The target was an AlpA family phage regulatory protein from Pseudomonadota.

Target sequence: MKPQDTPEALADLPPEYVLWSASTVGAVTGLGGRTAIYNAIKNDGLPKPLRIGGRKSMWRKSDVLAWIDSRQQCLSTSPHLMKGKQP

Starting minibinder sequence: PSIRERFRRLLRLFVRMIRAPESELERYRRRVFRLADRILAMKPSPSYYVAILMIRDMAMDVVEGGLRSPEELAKDLPELLRMLREAIAEEDRQ

Computed backbone of the complex, before any changes:
């Protein structure tokens, strides 16, 4: 008998296979708490969490990172994305 | 029944849950999740969708003992009610 799933081995997974809790998403994005996270889903294009049937909302790490990149670069994107983003 | 009526039932069920004895919380959590997931399957508007996710998360926090203090509930419940008001207003404009 031997353990196969050490924390280090899990940390090496590609980001599309890593799931983040709401608290991790809040810390990584700077949104903080669940209210801000859910407002960002509604208003700022944050991806919806995976599968609603589980007990807790979980996000794919790669999806959250992609969202962060789209918010932080301040680079010109396709014109249709720029045009529709103002409140 | 409409998404609005089902959501009102969900909210009433959740309020009963946060007042319930600790021994009944998991039974209430299952009922809350069952109703919430039925509404989510109806593809509600974004405002209803996020309000339902928030209720699910709050119900888990109640079961786990983290969200029953008056201070913690006071921060989340007004925002949930605001999300509901937005959803109704959006719906009425259609």

All structures here were predicted, and every binding outcome was computed from them rather than measured.

## Step 1

With p.Glu86Pro in helix 4, the binder was predicted to bind worse than the starting design, which stayed on as the parent sequence. Glu86 had formed a salt bridge with target Lys42, whereas the mutant could not be placed reliably on the target. Proline lacks the backbone hydrogen that a helix needs for bonding, so it may have distorted helix 4.

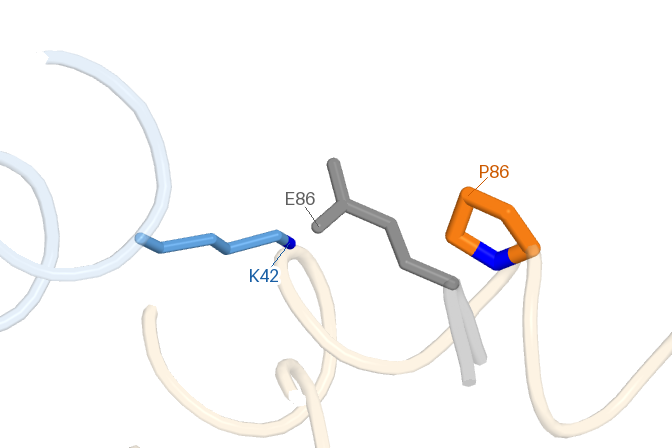
Binder mutation p.Glu86Pro beside target Lys42, with the old side chain in gray, the new one in orange and the target residue in blue. Here and below, any dashes link polar atoms that lie close in one sampled model; only those that persist from model to model count as bonds in the text.

## Step 2

Combining p.Asp37Ser in helix 2 with p.Met83Phe in helix 4 made predicted binding worse. In the parent sequence, Asp37 had no consistent partner and Met83 grazed target Tyr38 and Asn39. A rigid ring might have fitted poorly in place of flexible methionine, but the modelled complex was uncertain and neither mutation could be singled out.

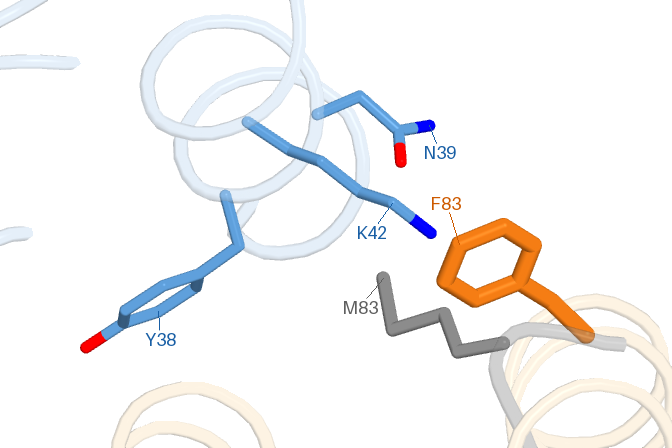
The p.Met83Phe site with target Tyr38, Asn39 and Lys42.

## Step 3

A design carrying p.Ser47Thr in helix 3 and p.Glu86Ser in helix 4 was predicted to bind about as well as the parent sequence, and was not kept. Thr47 brushed target Lys42 just as serine had, while Ser86 gave up the salt bridge to that lysine. The bridge therefore looked dispensable, pointing to proline itself as the problem in step 1.

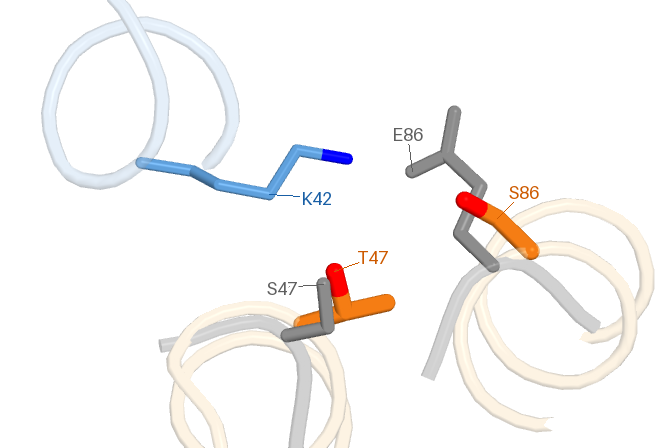
Mutations p.Ser47Thr and p.Glu86Ser around target Lys42.

## Step 4

The helix 3 mutant p.Met58Ser was predicted to bind worse. Met58 had made only glancing contact with target Arg34, yet the serine version had no dependable binding mode. So small a contact hardly explained the result; the methionine may instead have supported the binder's own hydrophobic packing.

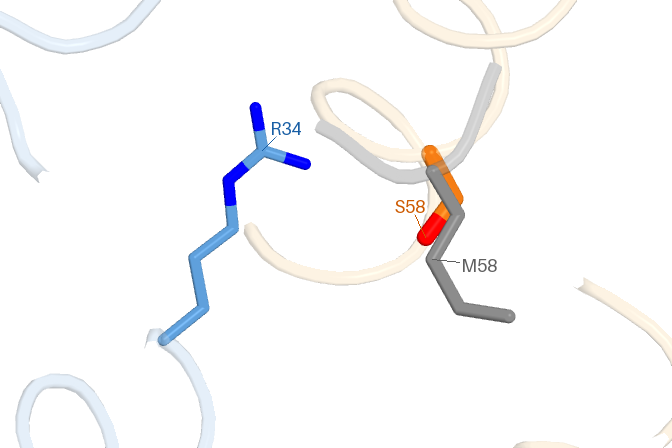
Binder p.Met58Ser next to target Arg34.

## Step 5

Predicted binding was essentially unchanged by p.Val63Ile in helix 3 together with p.Glu86Ala in helix 4, so the parent sequence stood. Ile63 lost valine's faint contact with target Arg55, and Ala86 could not pair with target Lys42. Again, a charge at binder position 86 seemed optional.

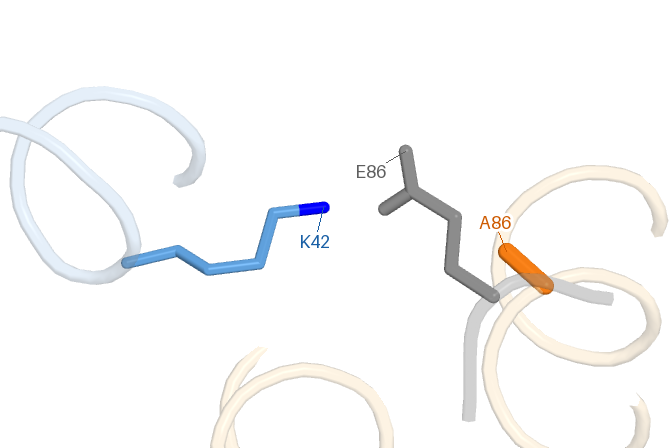
The p.Glu86Ala site and target Lys42.

## Step 6

After p.Asp37Met in helix 2 and p.Met83Asn in helix 4, the design was predicted to bind worse. Asp37 had had no regular target contact, and Met83 had lain at the edge of target Tyr38 and Asn39; the new residues could not be placed with confidence. As in step 2, the cause could have been loss of the acid, loss of the methionine, or both.

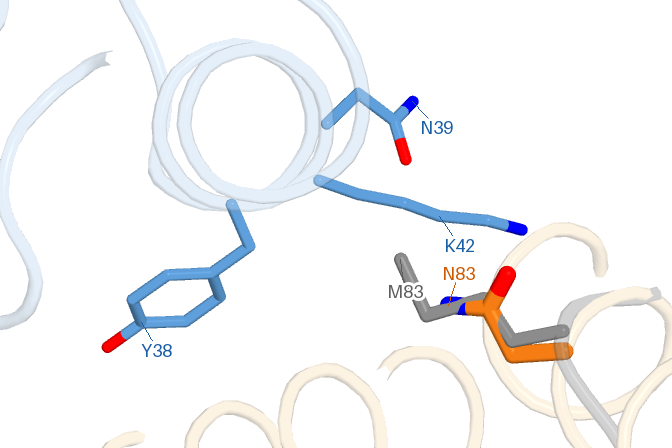
Binder p.Met83Asn with target Tyr38, Asn39 and Lys42.

## Step 7

The helix 3 mutant p.Met60Tyr was predicted to bind better and became the parent sequence. Methionine had rested against target Arg55, and tyrosine reached both Arg55 and Lys56.

Elsewhere, binder Asp37 gained a salt bridge to target Arg51, binder Leu40 packed against that arginine, and binder Arg56 hydrogen-bonded to the backbone of target Arg55. Binder Glu64 lost its bridge to target Lys56. Replacing methionine seemed to have let the binder settle differently, bringing helix 2 onto target Arg51.

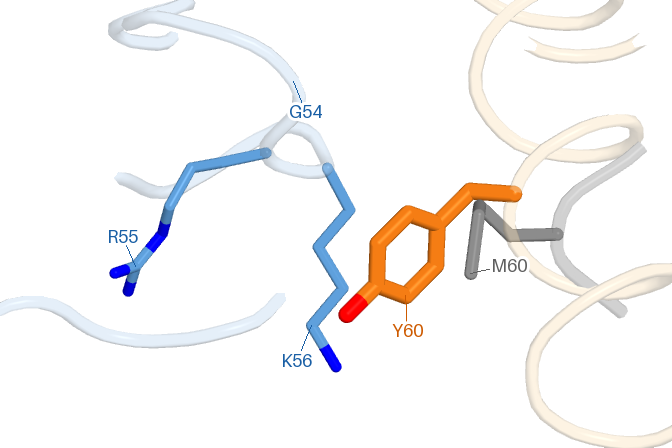
Mutation p.Met60Tyr beside target Gly54, Arg55 and Lys56.

## Step 8

Together, p.Tyr49Ser and p.Met58Gly in helix 3 made predicted binding far worse. Binder Tyr49 had lain against target Ile41 and Lys48, and Met58 had skimmed target Arg34. No credible complex emerged for the mutant. Serine offers little of a ring's packing surface and glycine tends to loosen helices, so both mutations could have contributed.

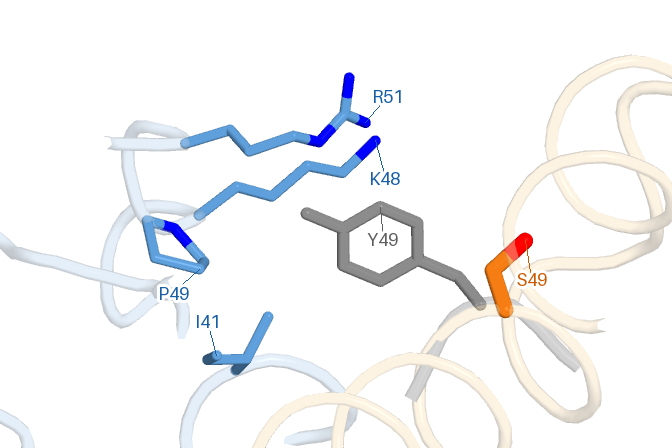
Binder p.Tyr49Ser among target Ile41, Lys48, Pro49 and Arg51.

## Step 9

With p.Tyr60Val in helix 3 and p.Pro70Gly in a loop, the binder was predicted to bind better, and both mutations were carried forward. Valine preserved the packing on target Arg55 and Lys56. Binder Asp61 gained a salt bridge to that lysine, while binder Arg56 lost its hydrogen bond to the target Arg55 backbone.

The compact valine may have given its neighbor Asp61 room to reach the lysine. Position 70 had no lasting target contact in either form, but a more flexible loop could also have helped.

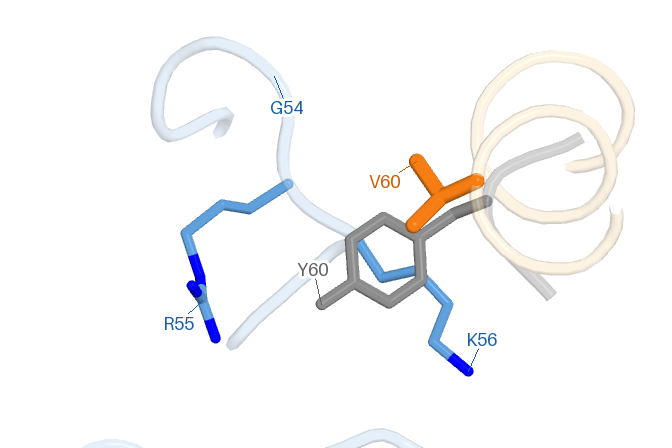
The p.Tyr60Val site with target Gly54, Arg55 and Lys56.

## Step 10

Pairing p.Val60Met in helix 3 with the loop mutation p.Gly65Asn gave a design predicted to bind far worse. Met60 kept valine's contact with target Arg55 but not Lys56, and neither residue at position 65 engaged the target.

Binder Glu26 and Phe33 gained contacts with target Arg55, but the like-charged binder Arg29 also drew near it. Binder Asp37 lost its bridge to target Arg51, and binder Pro46 left target Lys42. This resembled the starting arrangement, suggesting that methionine had undone the earlier shift, although Asn65 could have shared the blame.

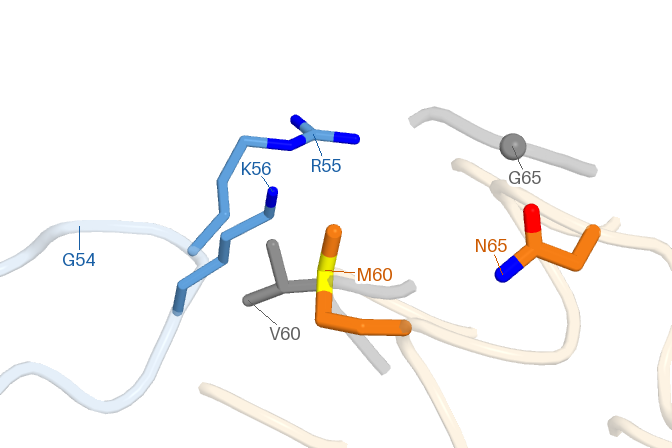
Mutations p.Val60Met and p.Gly65Asn with target Gly54, Arg55 and Lys56.

## Step 11

When p.Val60Met came with p.Glu72Tyr in helix 4, predicted binding was again far worse. Position 72 had no stable target partner before or after. Met60 packed only on target Arg55, which binder Arg29 again approached. Binder Leu40 and Arg56 came off target Arg51, and binder Asp61 lost its bridge to target Lys56. The same outcome with a different companion made methionine the likely cause.

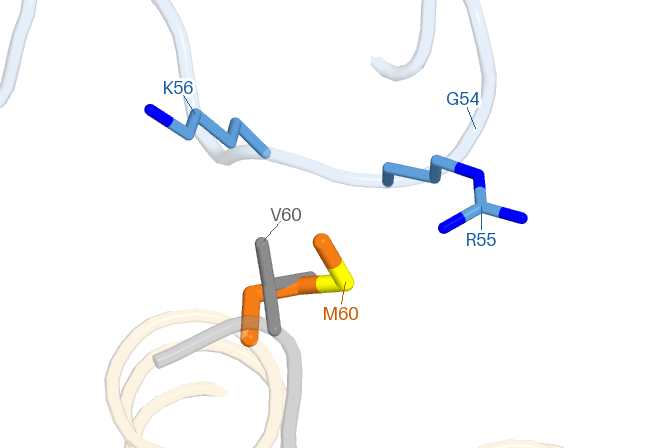
Binder p.Val60Met near target Gly54, Arg55 and Lys56.

## Step 12

The combination of p.Pro46Ser in helix 3 and p.Met83Asp in helix 4 was predicted to bind much worse. In the parent sequence, Pro46 sat against target Lys42 and Met83 against target Thr35 and Tyr38; neither replacement maintained those contacts. Packing on target Ile41 and Arg51 also fell away, though binder Glu64 regained its bridge to target Lys56. Short polar side chains probably covered this surface poorly, but their separate effects were unresolved.

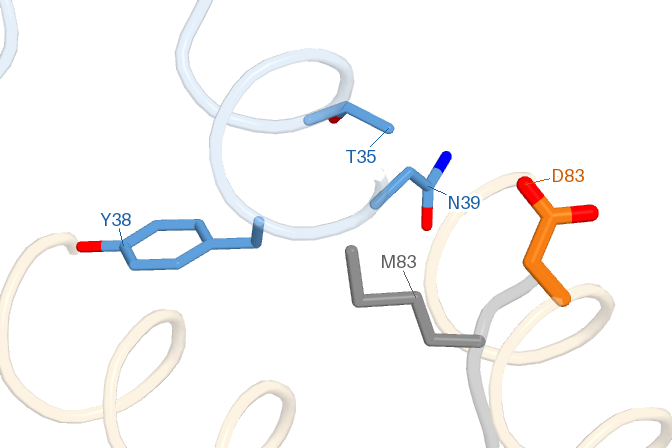
The p.Met83Asp site with target Thr35, Tyr38 and Asn39.

## Step 13

On its own, p.Met54Leu in helix 3 worsened predicted binding. Methionine had packed on target Tyr38, while leucine touched Arg34 and Thr35 as well, and binder Asp57 gained packing on Tyr38. However, binder Met83 lost that tyrosine, and binder Leu40 and Arg56 lost their packing on target Arg51. The branched leucine may have won local contacts at the expense of the wider fit.

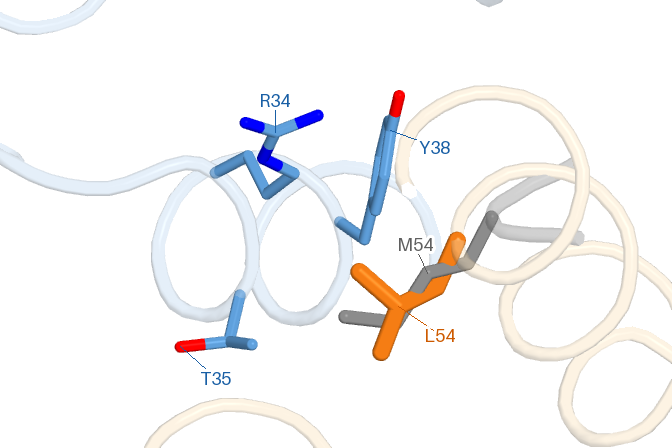
Binder p.Met54Leu beside target Arg34, Thr35 and Tyr38.

## Step 14

A design with p.Ala41Asp in helix 2 and p.Glu79Asp in helix 4 was predicted to bind better and became the parent sequence. Where alanine had lacked a steady partner, Asp41 formed a salt bridge with target Arg51. Asp79 kept glutamate's packing on target Thr35 and added a hydrogen bond to it.

The positive charges of binder Arg56 and target Arg51 were also no longer close. Better charge matching and the new hydrogen bond were both plausible benefits, but neither mutation was tested alone.

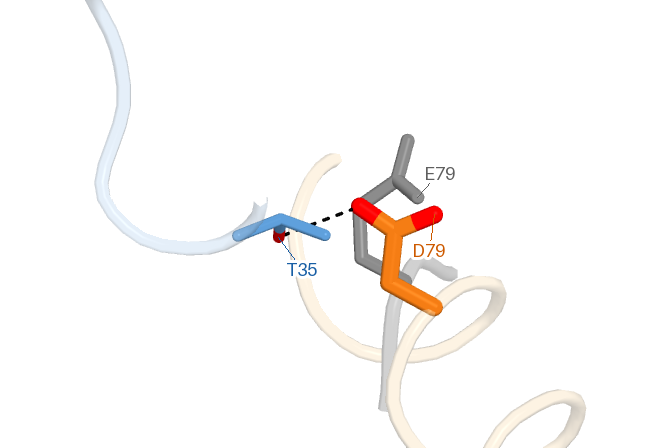
Mutation p.Glu79Asp next to target Thr35.

## Step 15

With p.Ser47Asp in helix 3, the binder was predicted to bind worse. Serine's light touch on target Lys42 became a salt bridge, so the contacts did not explain the decline. One possibility was that the bridge failed to repay the cost of stripping water from the charged groups.

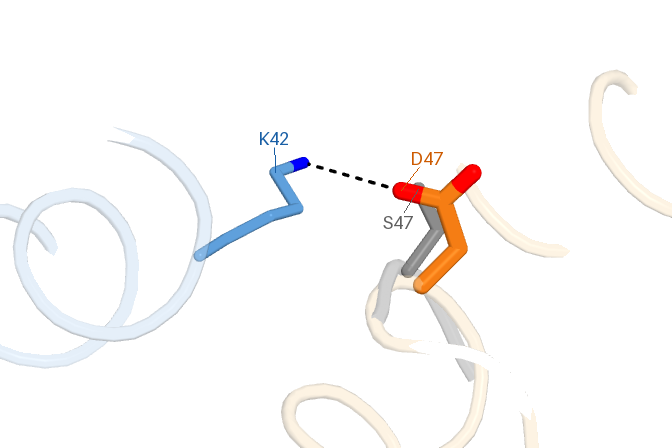
The p.Ser47Asp site and target Lys42.

## Step 16

Introducing p.Pro46Asp and p.Ser47Asp together, early in helix 3, led to worse predicted binding. Asp46 retained proline's packing on target Lys42 and bridged to target Lys48, while Asp47 again bridged to Lys42. Binder Tyr49 lost contact with target Ile41. Given step 15, Asp47 was the likelier liability.

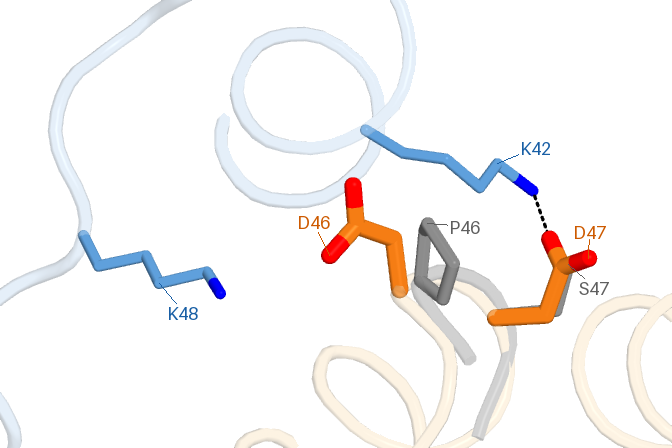
Mutations p.Pro46Asp and p.Ser47Asp with target Lys42 and Lys48.

## Step 17

The mutations p.Glu22Pro in helix 2 and p.Pro46Asp in helix 3 left predicted binding about level and were not retained. Position 22 had no persistent target contact either way. Asp46 again kept the packing on target Lys42 and added a bridge to target Lys48, as binder Tyr49 came off target Ile41. Gain and loss may have cancelled, consistent with Asp47 causing the decline in step 16.

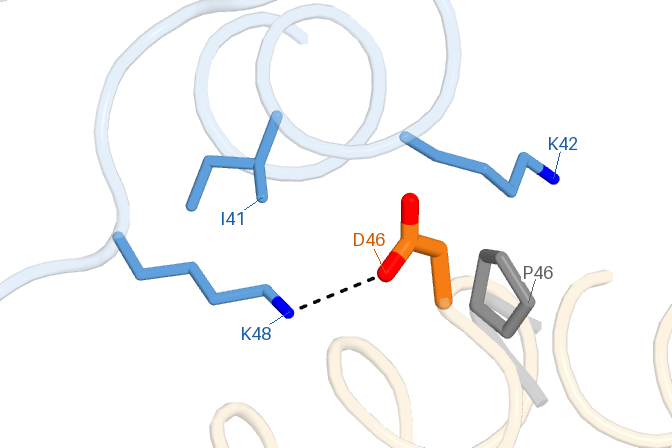
Binder p.Pro46Asp among target Ile41, Lys42 and Lys48.

## Step 18

The loop mutant p.Lys43Glu was predicted to bind much like the parent sequence, which was kept. Neither side chain made regular contact with the target, so the charge reversal probably lay too far from its basic residues to matter.

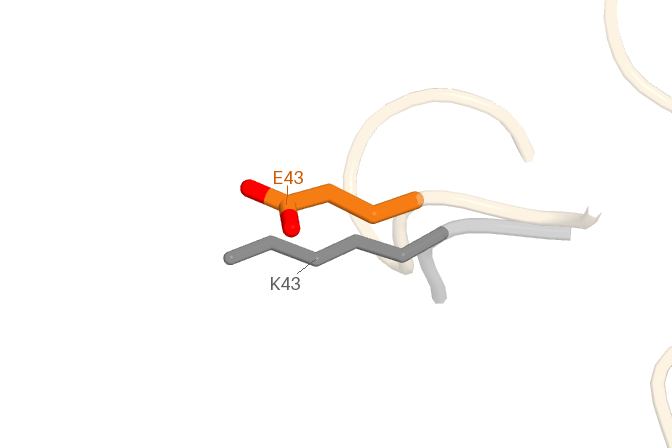
The p.Lys43Glu site, with no target residue near enough to draw.

## Resulting design

The best design came from step 14 and was predicted to bind far better than the start, with a confidently modelled interface. Its net mutations were p.Ala41Asp, p.Met60Val, p.Pro70Gly and p.Glu79Asp.

Final sequence: PSIRERFRRLLRLFVRMIRAPESELERYRRRVFRLADRILDMKPSPSYYVAILMIRDMAVDVVEGGLRSGEELAKDLPDLLRMLREAIAEEDRQ

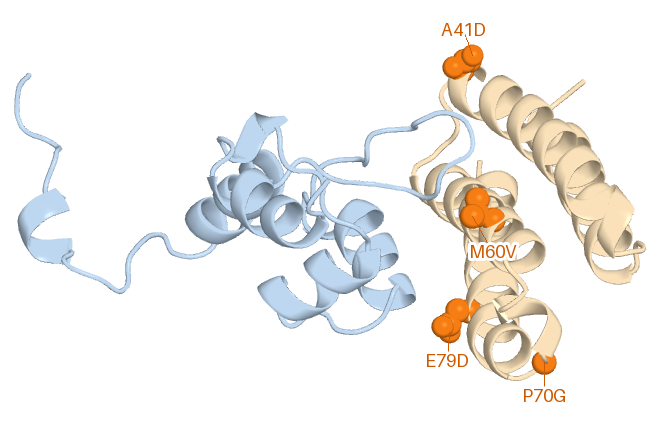
The whole final complex, with the target in pale blue, the binder in pale orange and side chains that differ from the start as orange spheres.

The predictions favored a binder with a largely hydrophobic patch against the target's helical surface and adjoining loop. Binder Val50, Met54 and Met83 covered target Tyr38, while binder Pro46, Tyr49, Val50 and Leu53 between them packed on target Ile41, Lys42, Lys48 and Pro49. At binder position 60, designs with valine or tyrosine, which reached target Lys56, were favored over those with methionine.

Around this patch, the favored design carried well-placed acids. Binder Asp37 and Asp41 paired with target Arg51, with binder Leu40 packing alongside. Binder Asp61 bridged to target Arg34 and Lys56, and binder Asp76 also paired with Arg34. Hydrogen bonds ran from binder Asp57 to target Tyr38 and Ser57, and from binder Asp79 to target Thr35. Several of these positions were never varied, so their roles rested on modelled contacts alone.

The predictions argued against proline at binder position 86, serine at 58, leucine at 54 and aspartate at 47. On the evidence of paired mutations only, they also discouraged shrinking Tyr49 or replacing Met83. Salt bridges to target Lys42 and Lys48 brought no evident benefit, whereas the designs predicted to bind best engaged target Arg51 and Lys56 while preserving the packing around target Tyr38.